The starting design is a nanobody directed at a stress responsive protein from Bacteroidota.

Target: MVKHVVMWRFKDEANGNTKSENIKKTIEILQSLKGKIETLSSLETGENFNPSEAAFDLVLITTHPDKEGLDAYQTHPDHKEAGAFIGSVVSERVVTDFEF

Starting design: QVQLAESGGGLVQAGGSLRLSCAASGRTDNLNPNGWFRQAPGKERDFVAGIVSFVGYTYYADSVKGRFTITRDNYKNTLYLQMDSLKPEDTAVYYCKGTDWNEDSGGSATVWGQGTLVTVSS

Structure prediction before any mutation:
Amino acid sequence: MVKHVVMWRFKDEANGNTKSENIKKTIEILQSLKGKIETLSSLETGENFNPSEAAFDLVLITTHPDKEGLDAYQTHPDHKEAGAFIGSVVSERVVTDFEF
Amino acid sequence: QVQLAESGGGLVQAGGSLRLSCAASGRTDNLNPNGWFRQAPGKERDFVAGIVSFVGYTYYADSVKGRFTITRDNYKNTLYLQMDSLKPEDTAVYYCKGTDWNEDSGGSATVWGQGTLVTVSS
């Protein structure tokens, strides 16, 4: 199985919305992917509660059957639309993909 | 090769309206146009409007909010931008944006159209 872990830092405001509003909308959009993509085995989001200089604002954790399943998830039209929105409201993105 | 093709640009008087279209061409079913950007002379390409169609969410730059409307025809794989109450500052080349994974291993890759010129005269 493959695990996909993404963390973001958000802009202070974007699209006429505050950071907090954009985080909530991002969570709603990501959670709506559940059950829409066959190779998306699980999806979890977590908002950071502990501020620090090293902290990110939001984490996404997804699992997929294999590397091909991750690719199919990432190329899915709904994922692409989600990614375009998220890209408009974030300042930084880091990612780790691994087998387990 | 996958391409995005914009159409509907032209010259219009201030207060007028235009409707832009963006169609994906080629054989890939993975390329879905989902956003509009514009580039005025001497400026960077700026965000205009985007859509997350599977949740029914549209989002806009502050400068166009209430005047521009983004829509998508999922059957035709075509993105539209209805531009009303146009102002001279809306003069720009308008670009359609799509996302394609096969060009970026770390996430989504950006695909741009060739652009369509919109000129708004006073």
């Amino acid at each position: 199985m493959v695990k996909h872990v993404v963390m973001w830092r958000f802009k202070d405001e974007a699209n006429g919305n505050t950071k907090s509003e954009n985080i909530k909308k991002t969570i709603e959009i990501l959670q709506s992917l559940k059950g829409k993509i066959e190779t998306l085995s699980s999806l979890e989001t977590g908002e950071n509660f502990n501020p620090s200089e090293a902290a990110f604002d939001l984490v996404l954790i997804t699992t997929h059957p294999d590397k091909e399943g991750l690719d199919a998830y990432q190329t899915h039209p709904d994922h692409k639309e989600a990614g375009a929105f998220i890209g408009s409201v974030v300042s930084e993105r880091v990612v780790t993909d691994f087998e387990f | 090769q996958v391409q995005l093709a914009e159409s509907g640009g032209g010259l219009v008087q201030a207060g007028g309206s235009l409707r832009l279209s963006c169609a994906a061409s080629g054989r890939t079913d993975n390329l879905n146009p989902n956003g509009w950007f514009r580039q005025a002379p001497g400026k960077e390409r700026d965000f205009v409007a985007g859509i997350v169609s599977f949740v029914g969410y549209t989002y806009y730059a502050d400068s166009v909010k209430g005047r521009f409307t983004i829509t998508r025809d999922n059957y035709k794989n075509t993105l539209y931008l209805q531009m009303d109450s146009l102002k001279p500052e809306d003069t720009a080349v308008y670009y359609c944006k799509g996302t394609d994974w096969n060009e970026d291993s770390g996430g989504s890759a950006t695909v741009w159209g060739q652009g369509t010129l919109v000129t708004v005269s006073s």

The structures, like the effect of each sequence change, are computed rather than measured. Residues are numbered sequentially along each chain, not by an antibody scheme.

The binder sits mainly against target helices, using CDR2. Its V52, F54, Y57 and Y59 cover a largely nonpolar patch around target I29, L33, A82 and F85, while its S53 and F54 hydrogen-bond to target E81. In CDR3, W101 rests on target Q74.

## Mutant 1: E103D

Binder E103, in CDR3, has no stable target contact. Per the model, E103D probably leaves recognition intact. The shorter acid only grazes target R93, and the starting design remains the current lead.

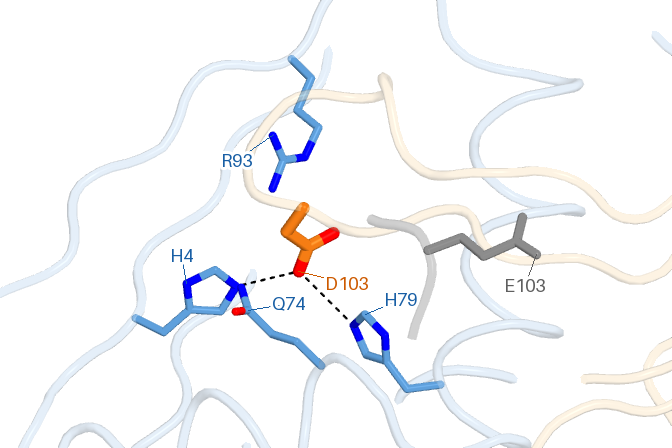
E103D near target Q74, H79 and R93, with the old side chain gray, the new one orange and target residues blue. Here and below, any dashes link polar atoms that lie close in one sampled model; some don't hold up in repeat predictions, and the text doesn't count them.

## Mutant 2: G106D

Binder G106, in CDR3, brushes target R93. G106D is predicted to be on par with the current lead and is not kept. The aspartate finds no lasting partner.

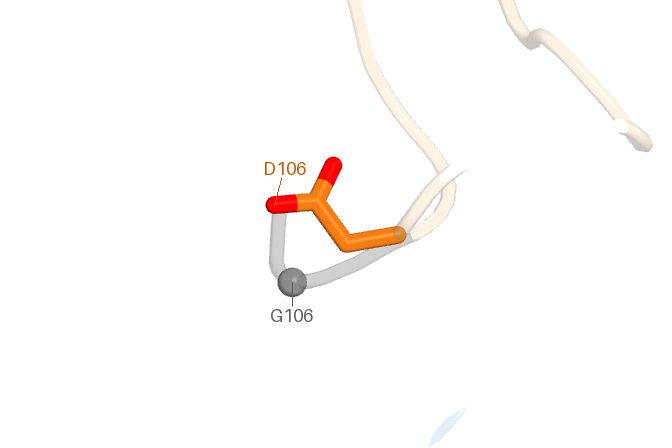
G106D, with no target residue close enough to draw.

## Mutant 3: N30T

Binder N30, in CDR1, lightly touches target K80. The predicted effect of N30T on binding is neutral, so the lead stands. Threonine makes the same marginal contact.

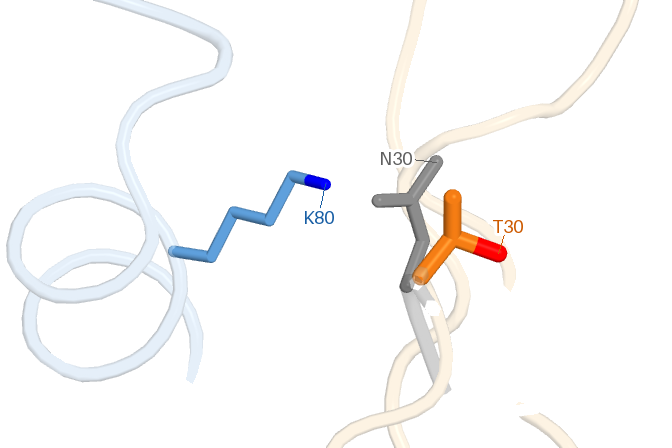
N30T beside target K80.

## Mutant 4: V52F+Y59P

Binder V52 packs against target I29, E81 and F85, and Y59 against target N15 and F85. The mutant should bind far less avidly than the current lead. No reliable pose emerges. Phenylalanine may crowd the patch, while proline removes an aromatic ring and may distort the binder's strand.

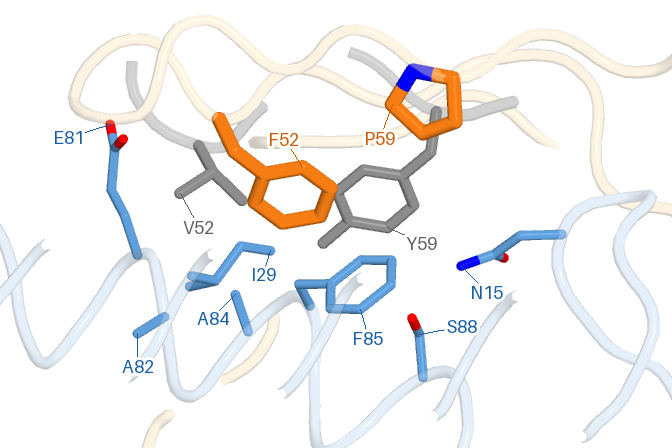
V52F+Y59P with target N15, I29, E81 and F85.

## Mutant 5: G107V

Binder G107, in CDR3, grazes target R93. Per the model, G107V probably enhances recognition, and it becomes the current lead. Valine has no stable contact here, but binder N30 gains a hydrogen bond to target K80. The benefit may be indirect, perhaps through a stiffer CDR3.

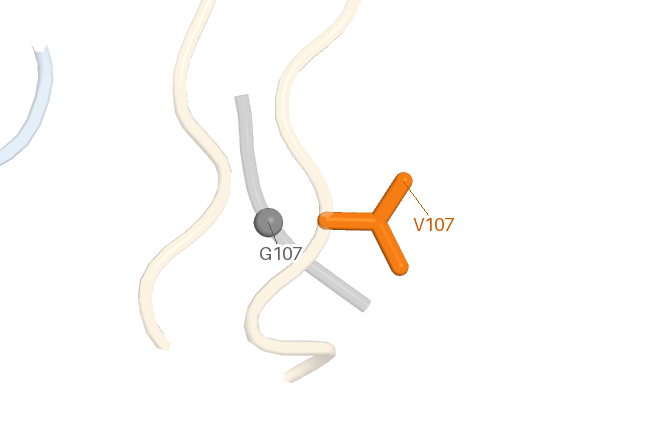
G107V, with no target residue within drawing range.

## Mutant 6: N32H+Y57F+Y59R

Binder N32, in CDR1, brushes target E81; Y57 lies on target K25 and F85, and Y59 on N15 and F85. The mutant is predicted to be far inferior to the current lead.

H32 packs on target K80 and A84, F57 on target K25, E28 and I29, and R59 hydrogen-bonds to the target's N15 backbone. Neither F57 nor R59 retains target F85, and binder N30 loses its hydrogen bond. These losses may outweigh the new contacts.

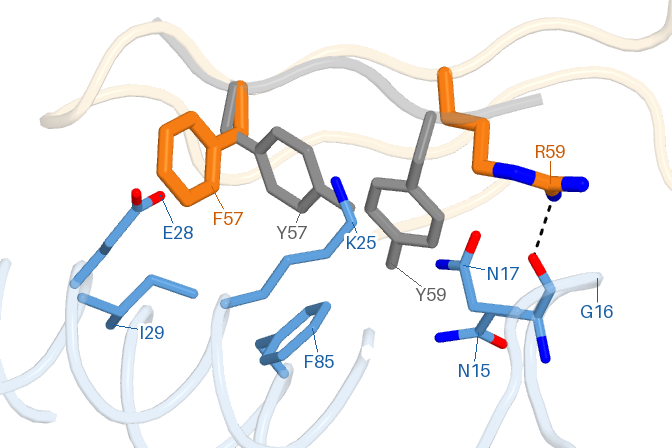
Y57F+Y59R with target N15, K25, E28, I29 and F85.

## Mutant 7: V52K+S53Y

Binder V52 sits on target I29, E81 and F85, and S53 bonds to target E81 through both backbone and side chain. The computed effect on binding is strongly unfavorable. The pose is uncertain; burying a lysine against nonpolar residues is a plausible cause.

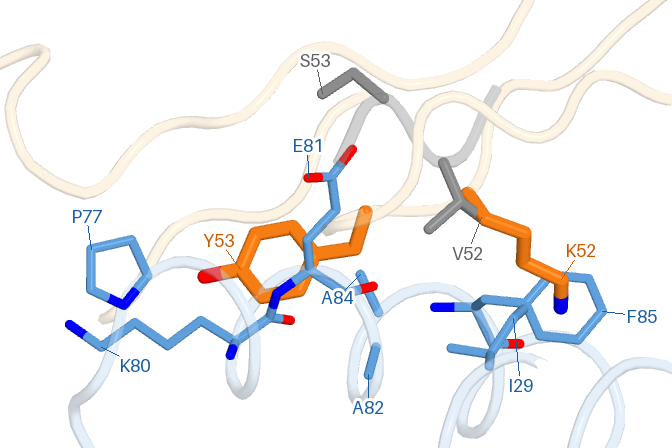
V52K+S53Y overlaid on the earlier pose, near target I29, E81 and F85.

## Mutant 8: S53Y+W101S

Binder S53 hydrogen-bonds to target E81, while W101 now only skims target H79 and G83. The mutant should bind as avidly as the current lead, which stays. Y53 keeps the backbone bond and S101 meets target K80. The serine hydroxyl at 53 thus seems dispensable, and suspicion for mutant 7 falls on V52K.

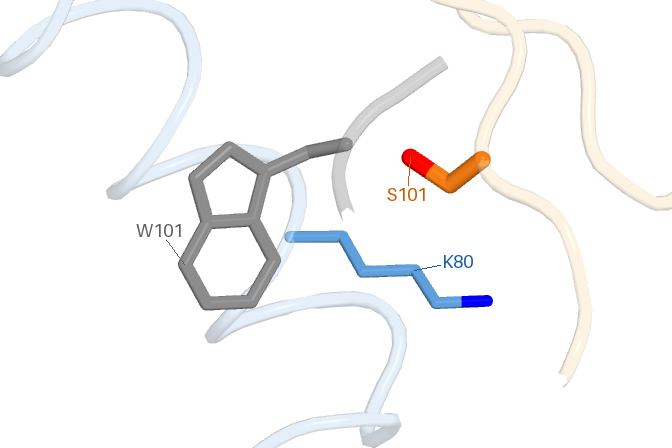
W101S beside target K80.

## Mutant 9: N32T

Binder N32 makes slight contact with target E81. Per the model, N32T probably impairs recognition. Threonine has no stable contact, but so small a loss hardly explains the result. Asparagine may help shape CDR1.

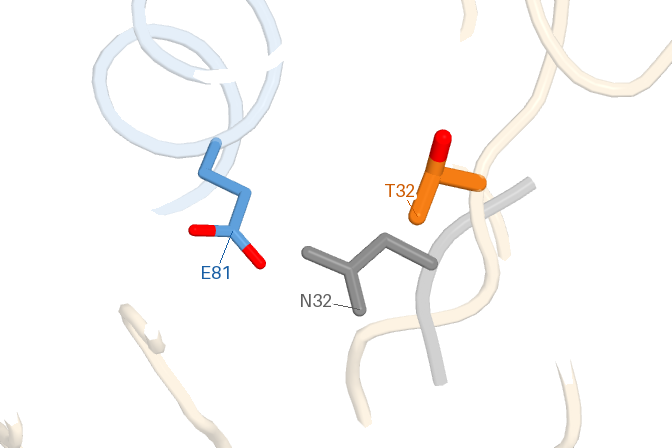
N32T near target E81.

## Mutant 10: S53R+Y59R+D104R

Binder S53 bonds to target E81, Y59 packs on target N15 and F85, and D104 in CDR3 has no steady partner. The mutant is expected to bind far worse than the current lead. It has no dependable pose. Removing the ring from target F85 may contribute, though no mutation is isolated.

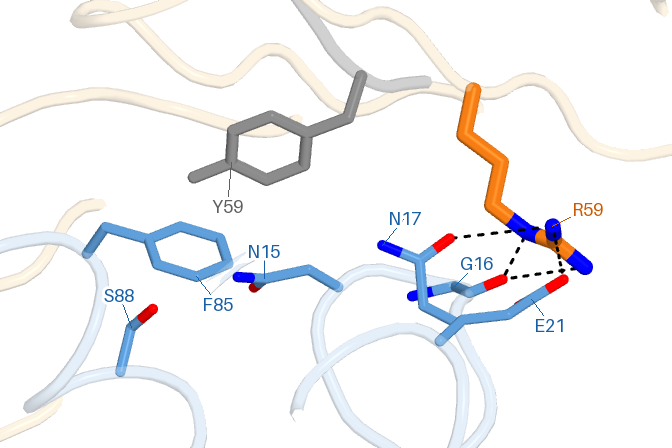
Y59R near target N15, E21 and F85.

## Mutant 11: N30D+S53N+D100L

Binder N30 hydrogen-bonds to target K80 and S53 to target E81; D100, in CDR3, has no stable contact. The predicted effect is favorable, and this mutant becomes the current lead. D30 forms a salt bridge with target K80, N53 keeps the backbone bond, and L100 stays off the target. The charge pair is a plausible reason, but the credit belongs to the set.

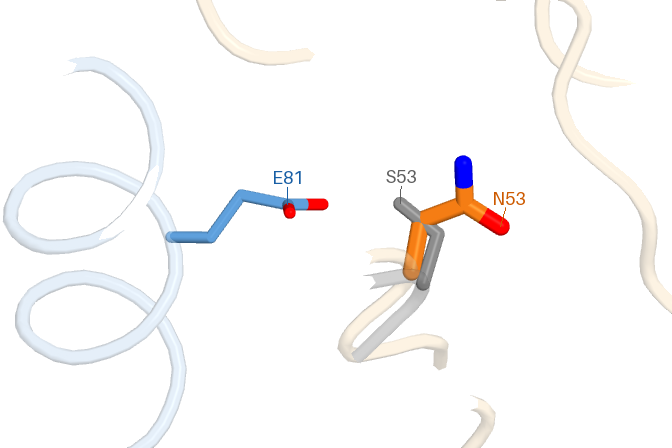
S53N beside target E81.

## Mutant 12: F54I+Y57Q+T99M

Binder F54 packs on target I29, L33, D78, E81 and A82, Y57 on target K25 and F85, and T99 in CDR3 on target A84. The mutant should bind much less avidly than the current lead. The model cannot place it reliably, perhaps because the smaller replacements leave the aromatic sites underfilled.

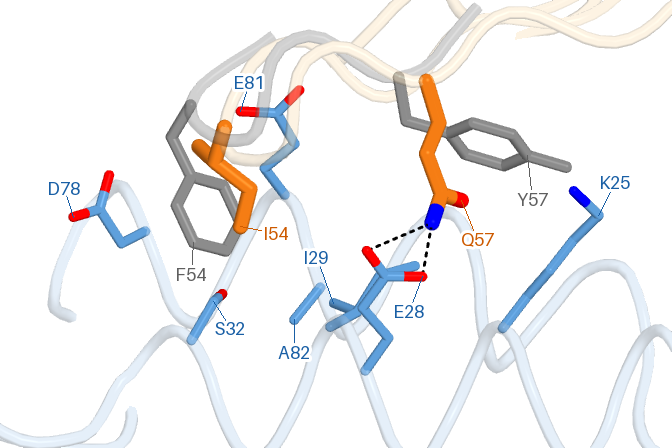
F54I+Y57Q with target K25, I29, D78, E81 and A82.

## Mutant 13: N34R+T99I

Binder N34, in CDR1, grazes target A84, on which T99 packs. Per the model, the pair probably impairs recognition severely. No clear pose results. The space facing this alanine may be too tight for larger side chains.

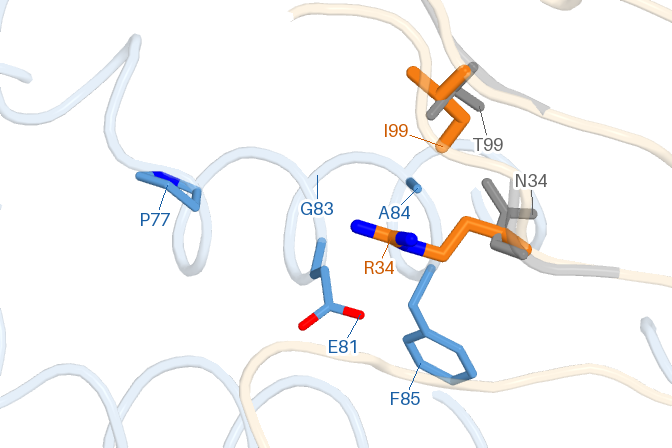
N34R+T99I overlaid on the earlier pose, near target G83, A84 and F85.

## Mutant 14: D29S+N34L+W101Q

Binder D29, in CDR1, has a backbone hydrogen bond with target K80, N34 brushes target A84, and W101 packs on target K80. The mutant is predicted to be far inferior to the current lead and lacks a trustworthy pose. N34 also changed in mutant 13, which hints that it matters without establishing it.

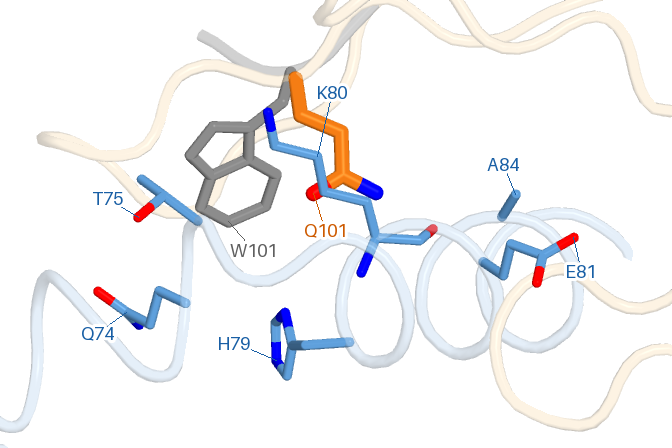
W101Q overlaid on the earlier pose, near target Q74, H79 and K80.

## Mutant 15: V55I+Y59E

Binder V55, in CDR2, skims target I29 and S32, while Y59 rests on target N15 and F85. The computed effect is strongly unfavorable, with no settled pose. A carboxylate is presumably a poor substitute for a ring against phenylalanine, although V55I may contribute.

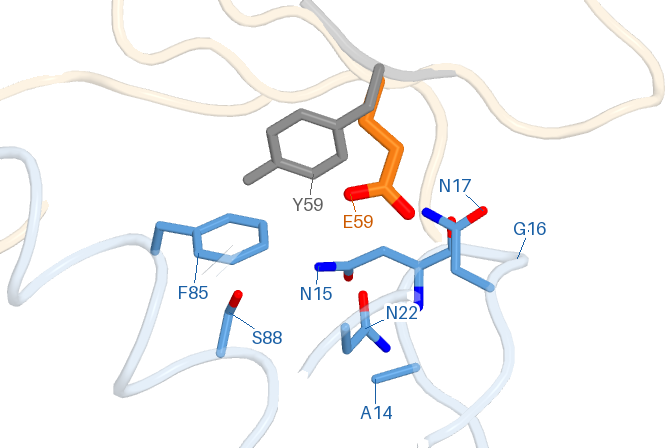
Y59E overlaid on the earlier pose, near target N15 and F85.

## Mutant 16: F54W+Y57R+Y59E

Binder F54 fills the site between target I29, L33 and A82, and Y57 and Y59 both touch target F85. The mutant should bind far less avidly than the current lead. Its placement is uncertain. Tryptophan may be too large, and charged residues probably cover target F85 poorly.

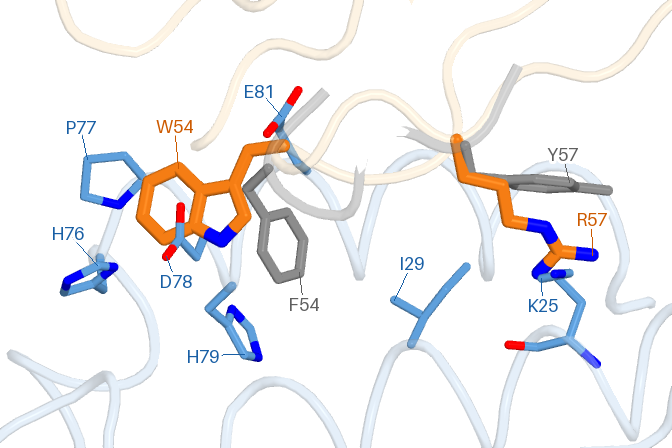
F54W+Y57R overlaid on the earlier pose, near target K25, I29, D78 and E81.

## Mutant 17: N32I+N53W+G56S

Binder N32 lightly touches target K80, E81 and A84, N53 bonds to target E81 through its backbone, and G56 in CDR2 has no steady contact. Per the model, the set probably impairs recognition. I32 packs on target K80 and E81, W53 keeps the bond, and S56 gains nothing. These contacts do not explain the decline.

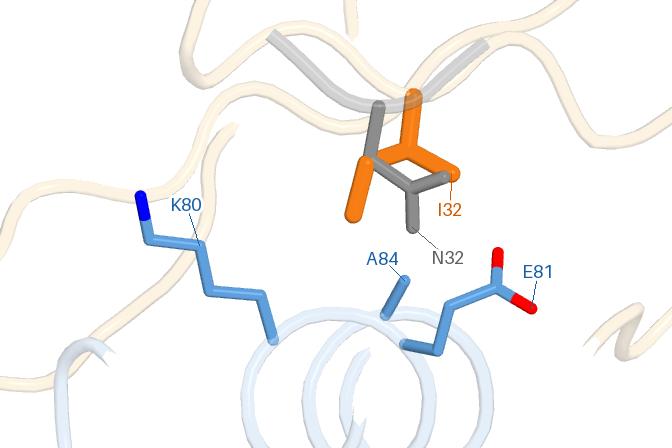
N32I with target K80, E81 and A84.

## Mutant 18: S108N+T110D

Binder S108 and T110, both in CDR3, have no stable target contact. The mutant is predicted to be superior to the current lead and replaces it. N108 hydrogen-bonds to the backbone of target K80, while D110 has no partner. The longer amide may help anchor CDR3, but neither mutation is tested alone.

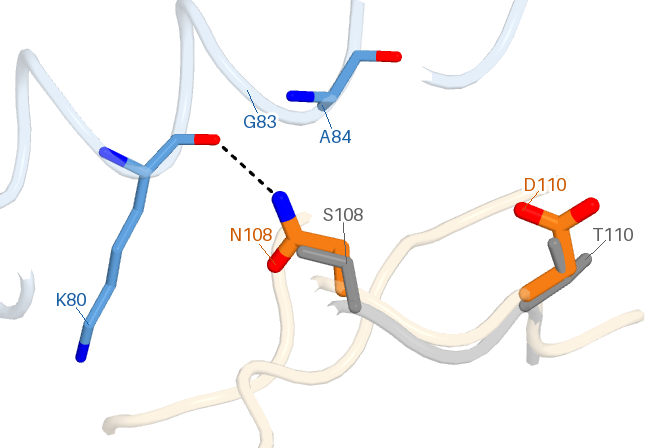
S108N+T110D near target K80, G83 and A84.

## Mutant 19: N32T+N53S+D104R

Binder N32 grazes target K80, E81 and A84, N53 has its backbone bond to target E81, and D104 has no steady partner. The predicted effect is unfavorable. Target E81 gains packing from T32, a side-chain bond from S53 and a salt bridge from binder R72, while R104 stays unpaired. However, binder V107 leaves target R93 and N108 loses its bond to target K80, suggesting that CDR3 loosens.

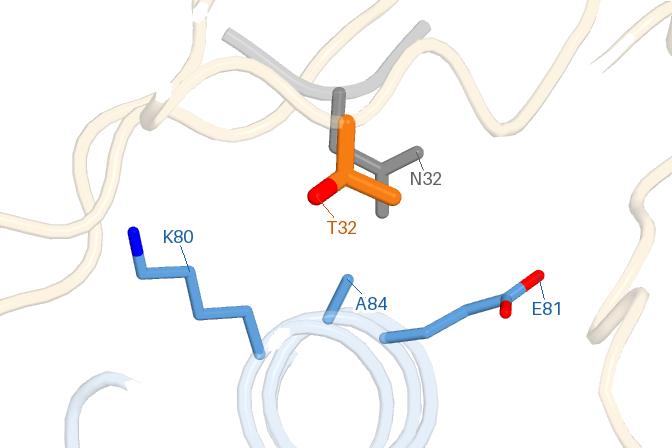
N32T with target K80, E81 and A84.

## What the predictions favor

The best design is mutant 18, which carries N30D+S53N+D100L+G107V+S108N+T110D. It has a confidently modelled interface and is predicted to bind far better than the start.

Final design: QVQLAESGGGLVQAGGSLRLSCAASGRTDDLNPNGWFRQAPGKERDFVAGIVNFVGYTYYADSVKGRFTITRDNYKNTLYLQMDSLKPEDTAVYYCKGTLWNEDSGVNADVWGQGTLVTVSS

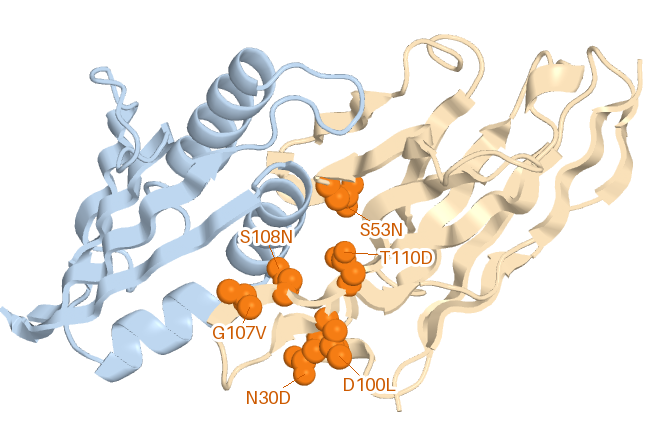
The final complex, with the target pale blue, the binder pale orange and mutated side chains as orange spheres.

The predictions favor preserving the CDR2 core: a compact nonpolar residue at binder position 52, phenylalanine at 54 against target I29, L33 and A82, and tyrosines at 57 and 59 over target F85. Every mutant altering these fares far worse, though always with other mutations present. Position 53 accepts varied side chains, apparently because its backbone supplies the bond to target E81.

At the rim, the favored design holds target K80 with an acid at binder position 30 and an amide at 108. Binder W101 packs beside target H79 and K80, and valine, which improves on glycine at 107, ends up against target R93.

The predictions argue against charge or proline in the core, replacing binder N32, and enlarging or substituting binder N34 and T99 opposite target A84. Of these cautions, only that on N32 is backed by a single mutation.